Researcher: The target is kinesin light chain from Rotaria magnacalcarata, and the starting design is a 77-residue minibinder.

Target: MTLMNFESTDSDKAYLYHQLGHINNQQGNYSAAVSFHGKAIQLRENNLSRNNPLMALTYNKLGEVLESMGESSQALYCYERAQDVYQQILSPDDPNLAASFNKIADAHCSLTKYSKALSFYMKGLDIQEKHFPSIHHCLSVTYNNMDDYSKAIYFHERACQINGKSLPPGHLESV

Starting design: MIDEIIAEKQYQLSVISKKLKKIMKEIKKNEDDDDDDDDDDDDDDEIREELMKEAIKLLKQMQEIFDELYALYKEQQ

A model of the two together, with the target as the first chain:
């Protein structure tokens, strides 16, 4: 009997528990899904830093199961734990950070706390808009200032340039 | 093709965002009215709640469009 791979064995157990939680959730076995996700969280807290993205993933999945059970207060706790991890490790405009705020907002909405839900949805929106501000601003301003024919030509030529593909550049051919 | 789809979705976001800003302004206006006329009557709360639900509906529409944009950008990688 060897003790080699002892920590890798615990990591394998945590992964297995996470997958069992997922499978049981898909089968509608919510109590089992909660139990398996909880075991995965405990093993990962013992073997990983608190700022590991696997922790955030497992908390998010546990929260989703709890929402399916109507346990929105407990789901909110889980989503807040996942958001704490993402806030520390993700860039400020990462879509996973915005998705984390949106999950918190969903839980507040289920608790009929619409003012808080709106606050968190707006936080997620702010991150998502920062992710796309240059493309959205450029295309929106140009699009709104052009007639419909010019809009069609503009989008066609921009798609050709962005793809780098050889498309015939027939409509914006100029000096 | 994918760039044209991205641009159209971003335009749709700008349209929804303008509508959302109008509703959020109205929510703030109704919140101030509650401060001025403090009573147990919930009529102003019901109006504010319906505005909040409409804003949440718009925000969820924007969320779907952003999710589609993220998926399209990953396909371009």

How does it sit?

Modeller: All structures and binding outcomes here are computed, not measured. The binder has two helices joined by an acidic loop. Helix 2 makes most of the contact: M52, I56 and L59 cover a patch formed by the target's Y114, L118 and Y121, while F66, Y70 and Y73 gather around its F132. Helix 1 touches more sparsely, through E4, Q10 and Y11. Throughout, residues numbered up to 77 are the binder's, and higher numbers are the target's.

Researcher: The first round is E49F+Q63V. Keep or toss?

Modeller: Toss; predicted binding worsens. Both helix 2 positions retain their partners, the target's Y114 and N102 respectively, though the binder repositions. Valine cannot offer N102 a polar partner as glutamine can, which may matter, but the contacts don't settle the cause.

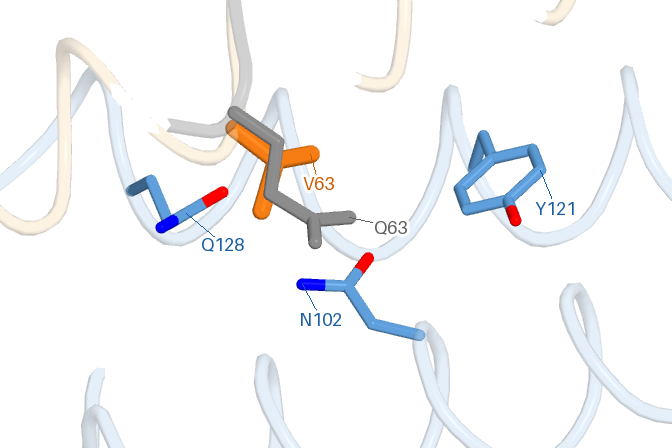
Q63V near target N102, Y121 and Q128, with the old side chain gray, the new one orange and target residues blue. Only one of the repeated predictions is pictured each time, with dashes for its possible hydrogen bonds; the text counts only contacts that most of the models share.

Researcher: After K60L+Y70F, does the binder hold more or less avidly?

Modeller: Much less avidly, the prediction suggests. Leucine at 60 stays against the target's Y121 but cannot form the salt bridge with D106. Without its hydroxyl, the ring at 70 keeps H131 and F132 but loses P95. The binder also moves, and M52 leaves L118. Either substitution could be responsible.

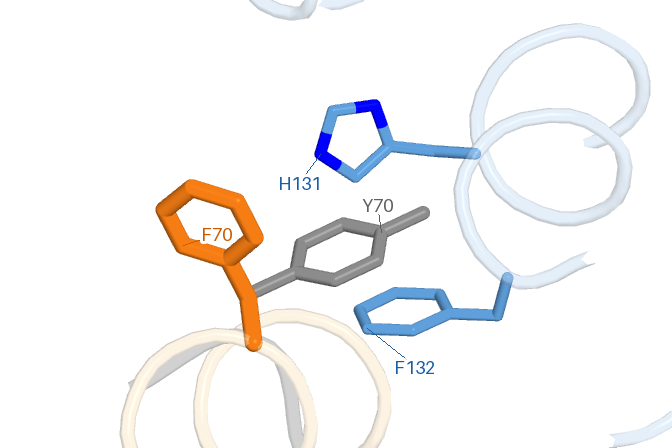
Y70F beside target H131 and F132.

Researcher: Is E4S+F66K a gain or a loss?

Modeller: A large predicted loss, with no reliable placement of the binder. E4 only meets the target's A159, whereas F66 nestles among L125, Q128, E129 and F132. Exchanging that ring for a flexible, charged chain is the likelier cause.

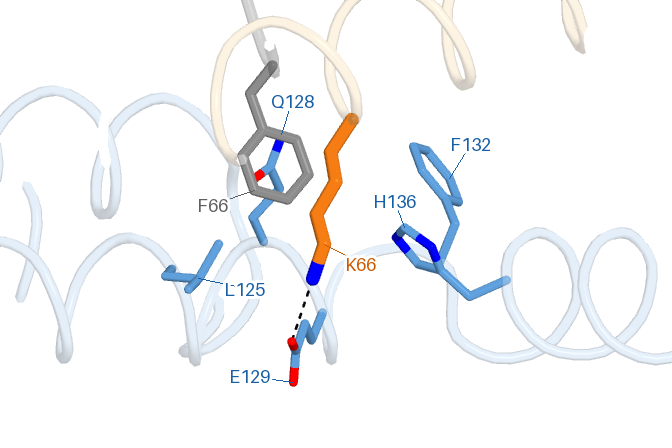
F66K among target L125, Q128, E129 and F132.

Researcher: Claim: M52W+Q63L binds better than the baseline. Agree?

Modeller: Disagree; it is predicted to bind far worse, and no convincing complex forms. Tryptophan may be too bulky for M52's place against the target's Y114, S115 and L118, while leucine removes the amide facing N102.

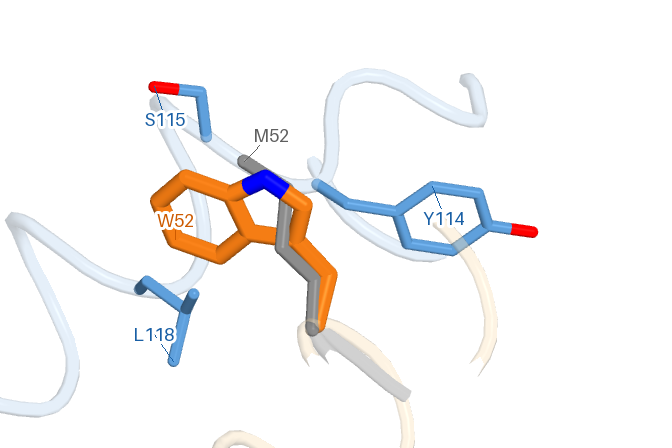
M52W overlaid on the earlier pose, by target Y114, S115 and L118.

Researcher: Assess whether Y11S+I56M damages binding.

Modeller: It does, severely, in the model. Serine at 11 loses the tyrosine's contact with target Y143, while methionine at 56 keeps isoleucine's partners. The binder resettles: helix 1 gains contacts at I135, T142 and M146, but M52 leaves S115 and L118, and L59 leaves M122. The new contacts apparently don't make up for the losses.

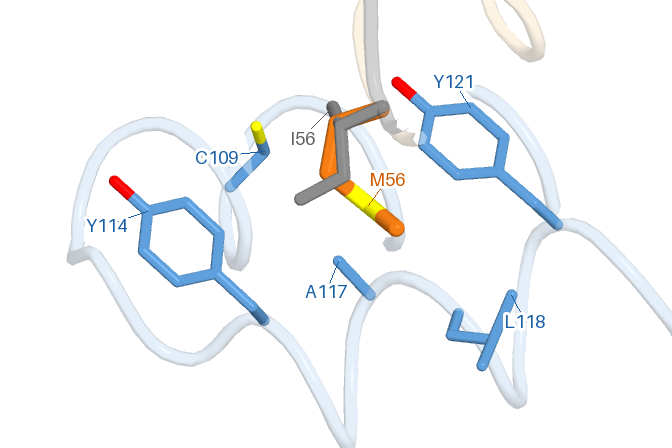
I56M facing target C109, Y114, L118 and Y121.

Researcher: S17R+M52V: keep or toss?

Modeller: Keep; predicted binding improves, and this becomes the baseline. S17 on helix 1 has no lasting contact, but arginine reaches the target's E129 and forms a salt bridge. The smaller valine at 52 still meets Y114 and L118, giving up S115, and Y73 loses I135. The new charge pair is a plausible explanation, though valine may contribute.

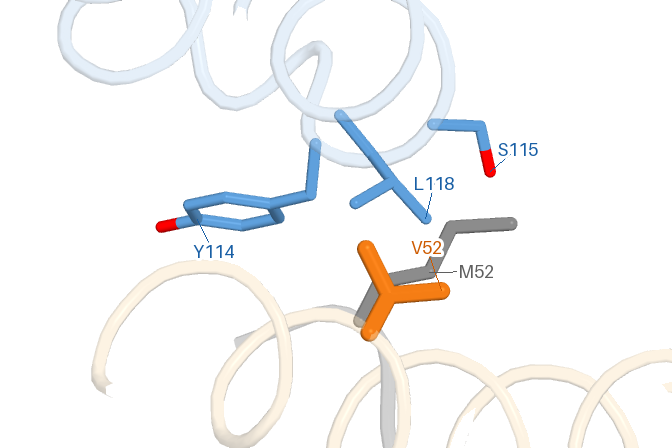
M52V next to target Y114, S115 and L118.

Researcher: Does E4Y+S14R bind more or less avidly?

Modeller: Apparently neither; predicted binding is about level, so the baseline stays. E4 has no regular partner in this baseline, and tyrosine finds the target's Y154 without evident benefit. Arginine at 14 only grazes S140, as serine does.

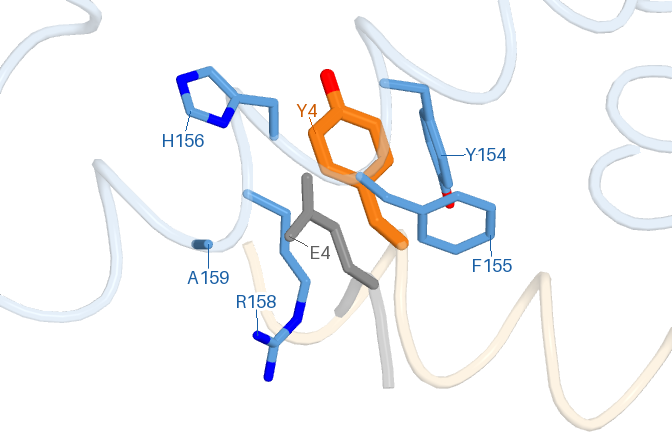
E4Y near target Y154, H156 and A159.

Researcher: Gain or loss for L20S+F66L?

Modeller: A heavy predicted loss, leaving the binder's position uncertain. L20 only brushes the target's M122 and L125, though it may also support the binder's fold. Leucine at 66 stays hydrophobic but probably cannot span L125, Q128 and F132 as the broad ring does.

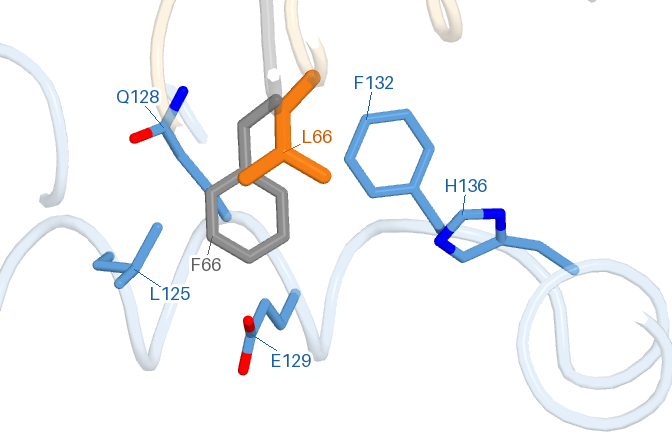
F66L with target L125, Q128 and F132.

Researcher: Claim: M1E+E4K beats the baseline.

Modeller: Disagree; the computed binding is about equal, despite some movement of the binder. Position 1 stays free of the target, and lysine at 4 just skims Y154. Charge at this tip seems to matter little.

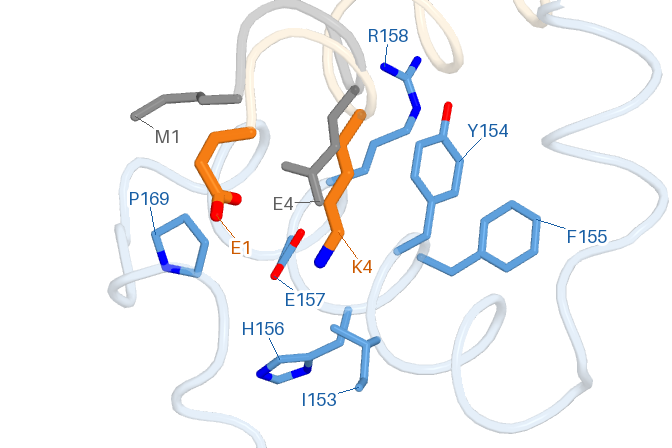
M1E and E4K near target Y154, E157 and R158.

Researcher: Does I56D+L59I damage binding?

Modeller: It does, badly; the prediction finds no dependable binding arrangement. I56 sits among the target's C109, Y114, L118 and Y121, where burying an aspartate should be costly. Isoleucine at 59 also branches closer to the backbone than leucine, perhaps spoiling the fit to Y121, M122 and L125.

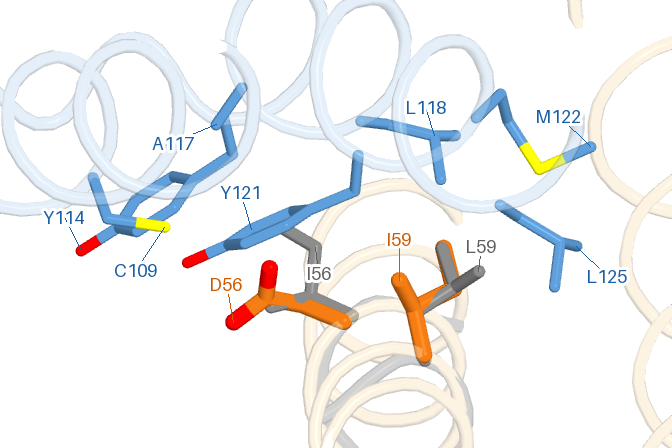
I56D and L59I overlaid on the earlier pose, by target Y114, L118, Y121 and L125.

Researcher: Keep or toss R17G+F66L?

Modeller: Toss; predicted binding is far worse, with no trustworthy complex. Glycine removes the salt bridge to target E129 and tends to loosen helices. Still, every variant replacing F66 fares this badly, whatever accompanies it, which implicates the ring without isolating it.

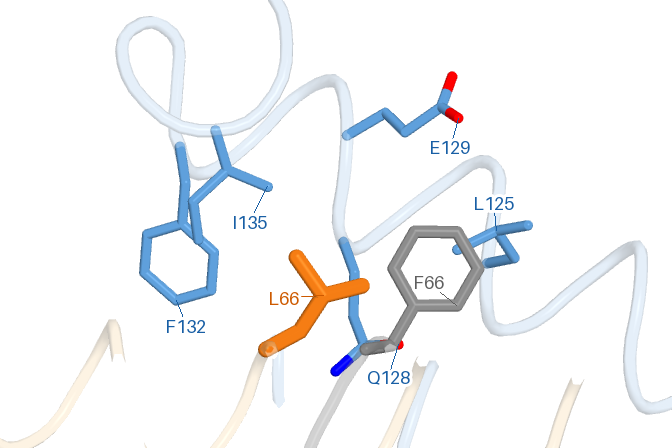
F66L beside target L125, E129 and F132.

Researcher: More or less avid after E4W+Q63R?

Modeller: Neither, according to the model. Tryptophan at 4 rests on the target's Y154. Q63 hydrogen-bonds to N102 and touches Y121 in this baseline; arginine gives those up, stays beside N102 and forms a salt bridge with D106. One polar interaction may be standing in for another.

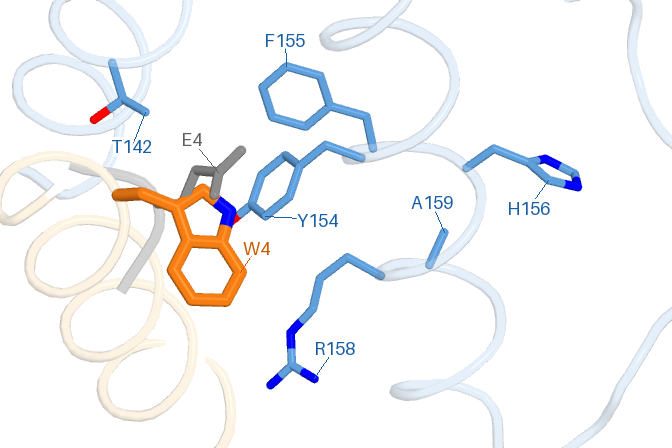
E4W near target Y154, H156 and A159.

Researcher: Is I6Y+E49F a gain or a loss?

Modeller: A predicted wash, although the binder shifts. Tyrosine at 6 loses isoleucine's contact with target H136, and phenylalanine at 49 meets Y114 as glutamate does. That points tentatively to Q63V as the first round's problem, though the baseline differs.

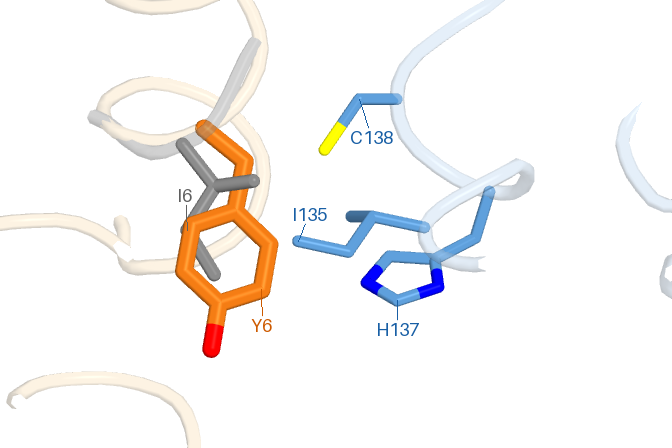
I6Y near target I135, H137 and C138.

Researcher: Claim: E4K+Y73F is the better binder.

Modeller: Disagree; expected binding is much the same. Lysine at 4 has no consistent partner, and phenylalanine at 73 keeps the target's F132, so that hydroxyl looks dispensable. The binder adjusts, bringing Q10 against C138.

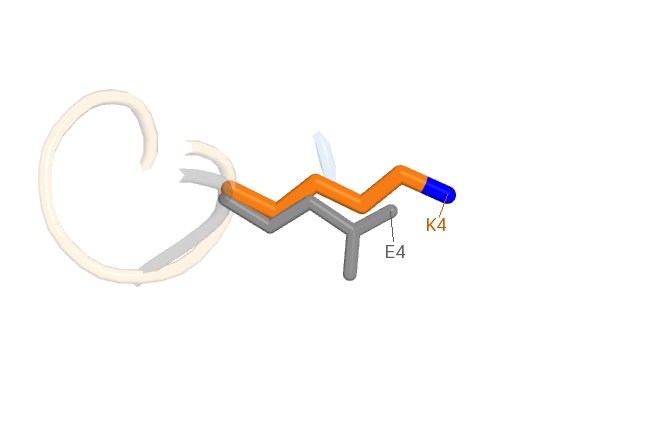
E4K, with no target residue close enough to be drawn.

Researcher: Assess whether E4R+K60R hurts binding.

Modeller: It doesn't; predicted binding is stable. Arginine at 4 stays unengaged. K60 only leans on the target's Y121 in this baseline, while arginine adds a hydrogen bond to it and a salt bridge with D106. These bring no evident gain, perhaps because they compete with water, so that salt bridge alone may not explain the second round.

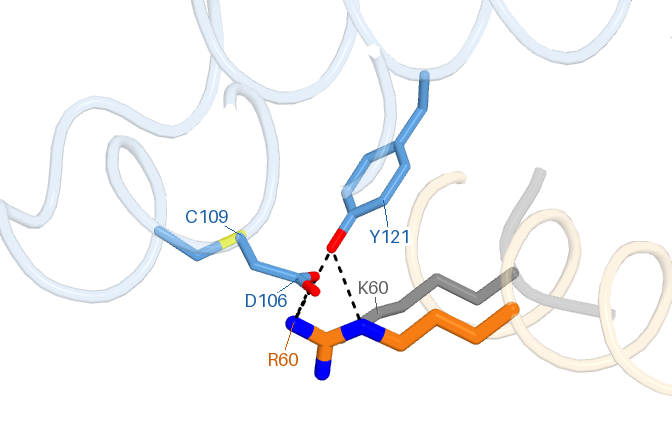
K60R with target D106, C109 and Y121.

Researcher: S14V+K18V: keep or toss?

Modeller: Keep; binding is predicted to improve, making this the baseline. On helix 1, serine and lysine hardly reach the target's S140 and N144. Now V14 lies against L139, and V18 against M146 and Y149. As the binder resettles, Q10 hydrogen-bonds to S134, Y11 meets H156 and L13 meets I135. The valines seem to seat this helix on a hydrophobic surface, though their shares can't be separated.

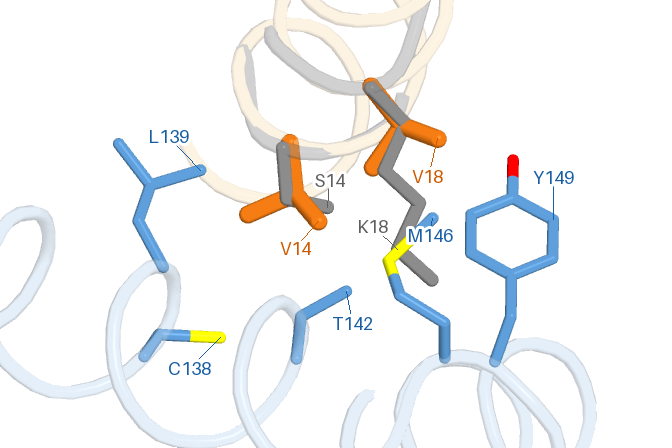
S14V and K18V facing target L139, M146 and Y149.

Researcher: After I56W+L59Y, is binding more or less avid?

Modeller: Far less avid, as modelled. Tyrosine at 59 keeps leucine's partners, but tryptophan at 56 loses the target's Y114 and L118. E49 and K53 also leave Y114, and K60 loses the salt bridge to D106 that it has in this baseline. New polar links, R17 to D126 and Q63 to Q128, don't compensate. The large rings probably lever this end of helix 2 away.

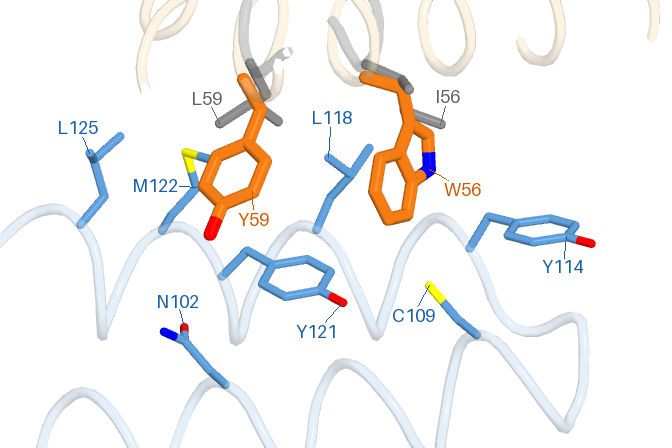
I56W and L59Y among target C109, Y114, L118 and Y121.

Researcher: D38Q+E49V, gain or loss?

Modeller: Seemingly neither; predicted binding holds, and the baseline stays. Position 38, in the loop, has no stable contact either way. Valine at 49 loses the target's Y114 at no apparent cost, suggesting that this contact is peripheral.

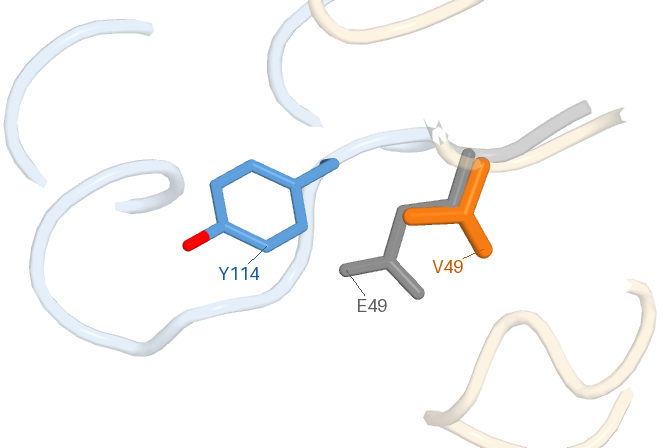
E49V near target Y114.

Researcher: Which design comes out best?

Modeller: The one carrying S17R+M52V and S14V+K18V. It is predicted to bind far better than the start, with a confidently modelled interface.

Final design: MIDEIIAEKQYQLVVIRVKLKKIMKEIKKNEDDDDDDDDDDDDDDEIREELVKEAIKLLKQMQEIFDELYALYKEQQ

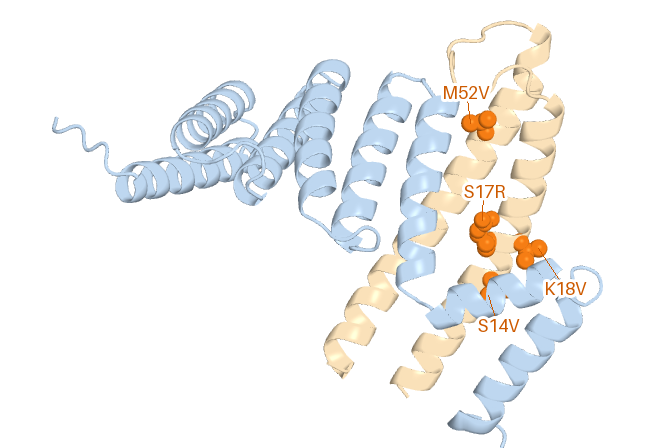
The whole final complex, with the target pale blue, the binder pale orange and the side chains that differ from the start as orange spheres.

Researcher: What does this target want from a binder?

Modeller: The predictions favor close hydrophobic fit along both helices. On helix 2, that means medium-sized aliphatic side chains, V52, I56 and L59, over the target's patch from Y114 to L125, and the F66 ring between L125 and F132, with Y70 and Y73 alongside. Long polar side chains suit 60 and 63, near the target's D106 and N102.

On helix 1, they favor valines at 14 and 18 against the target's L139, M146 and Y149, and arginine at 17, which in the final design pairs with E129 and hydrogen-bonds to Y143. Positions 1, 4, 38 and 49 look tolerant but offer little.

They argue against charge at 56 or 66, bulky rings at 52, 56 or 59, shrinking Y11 or F66, and making 60 or 63 hydrophobic. Since every substitution comes paired with another, each single-position preference remains an inference.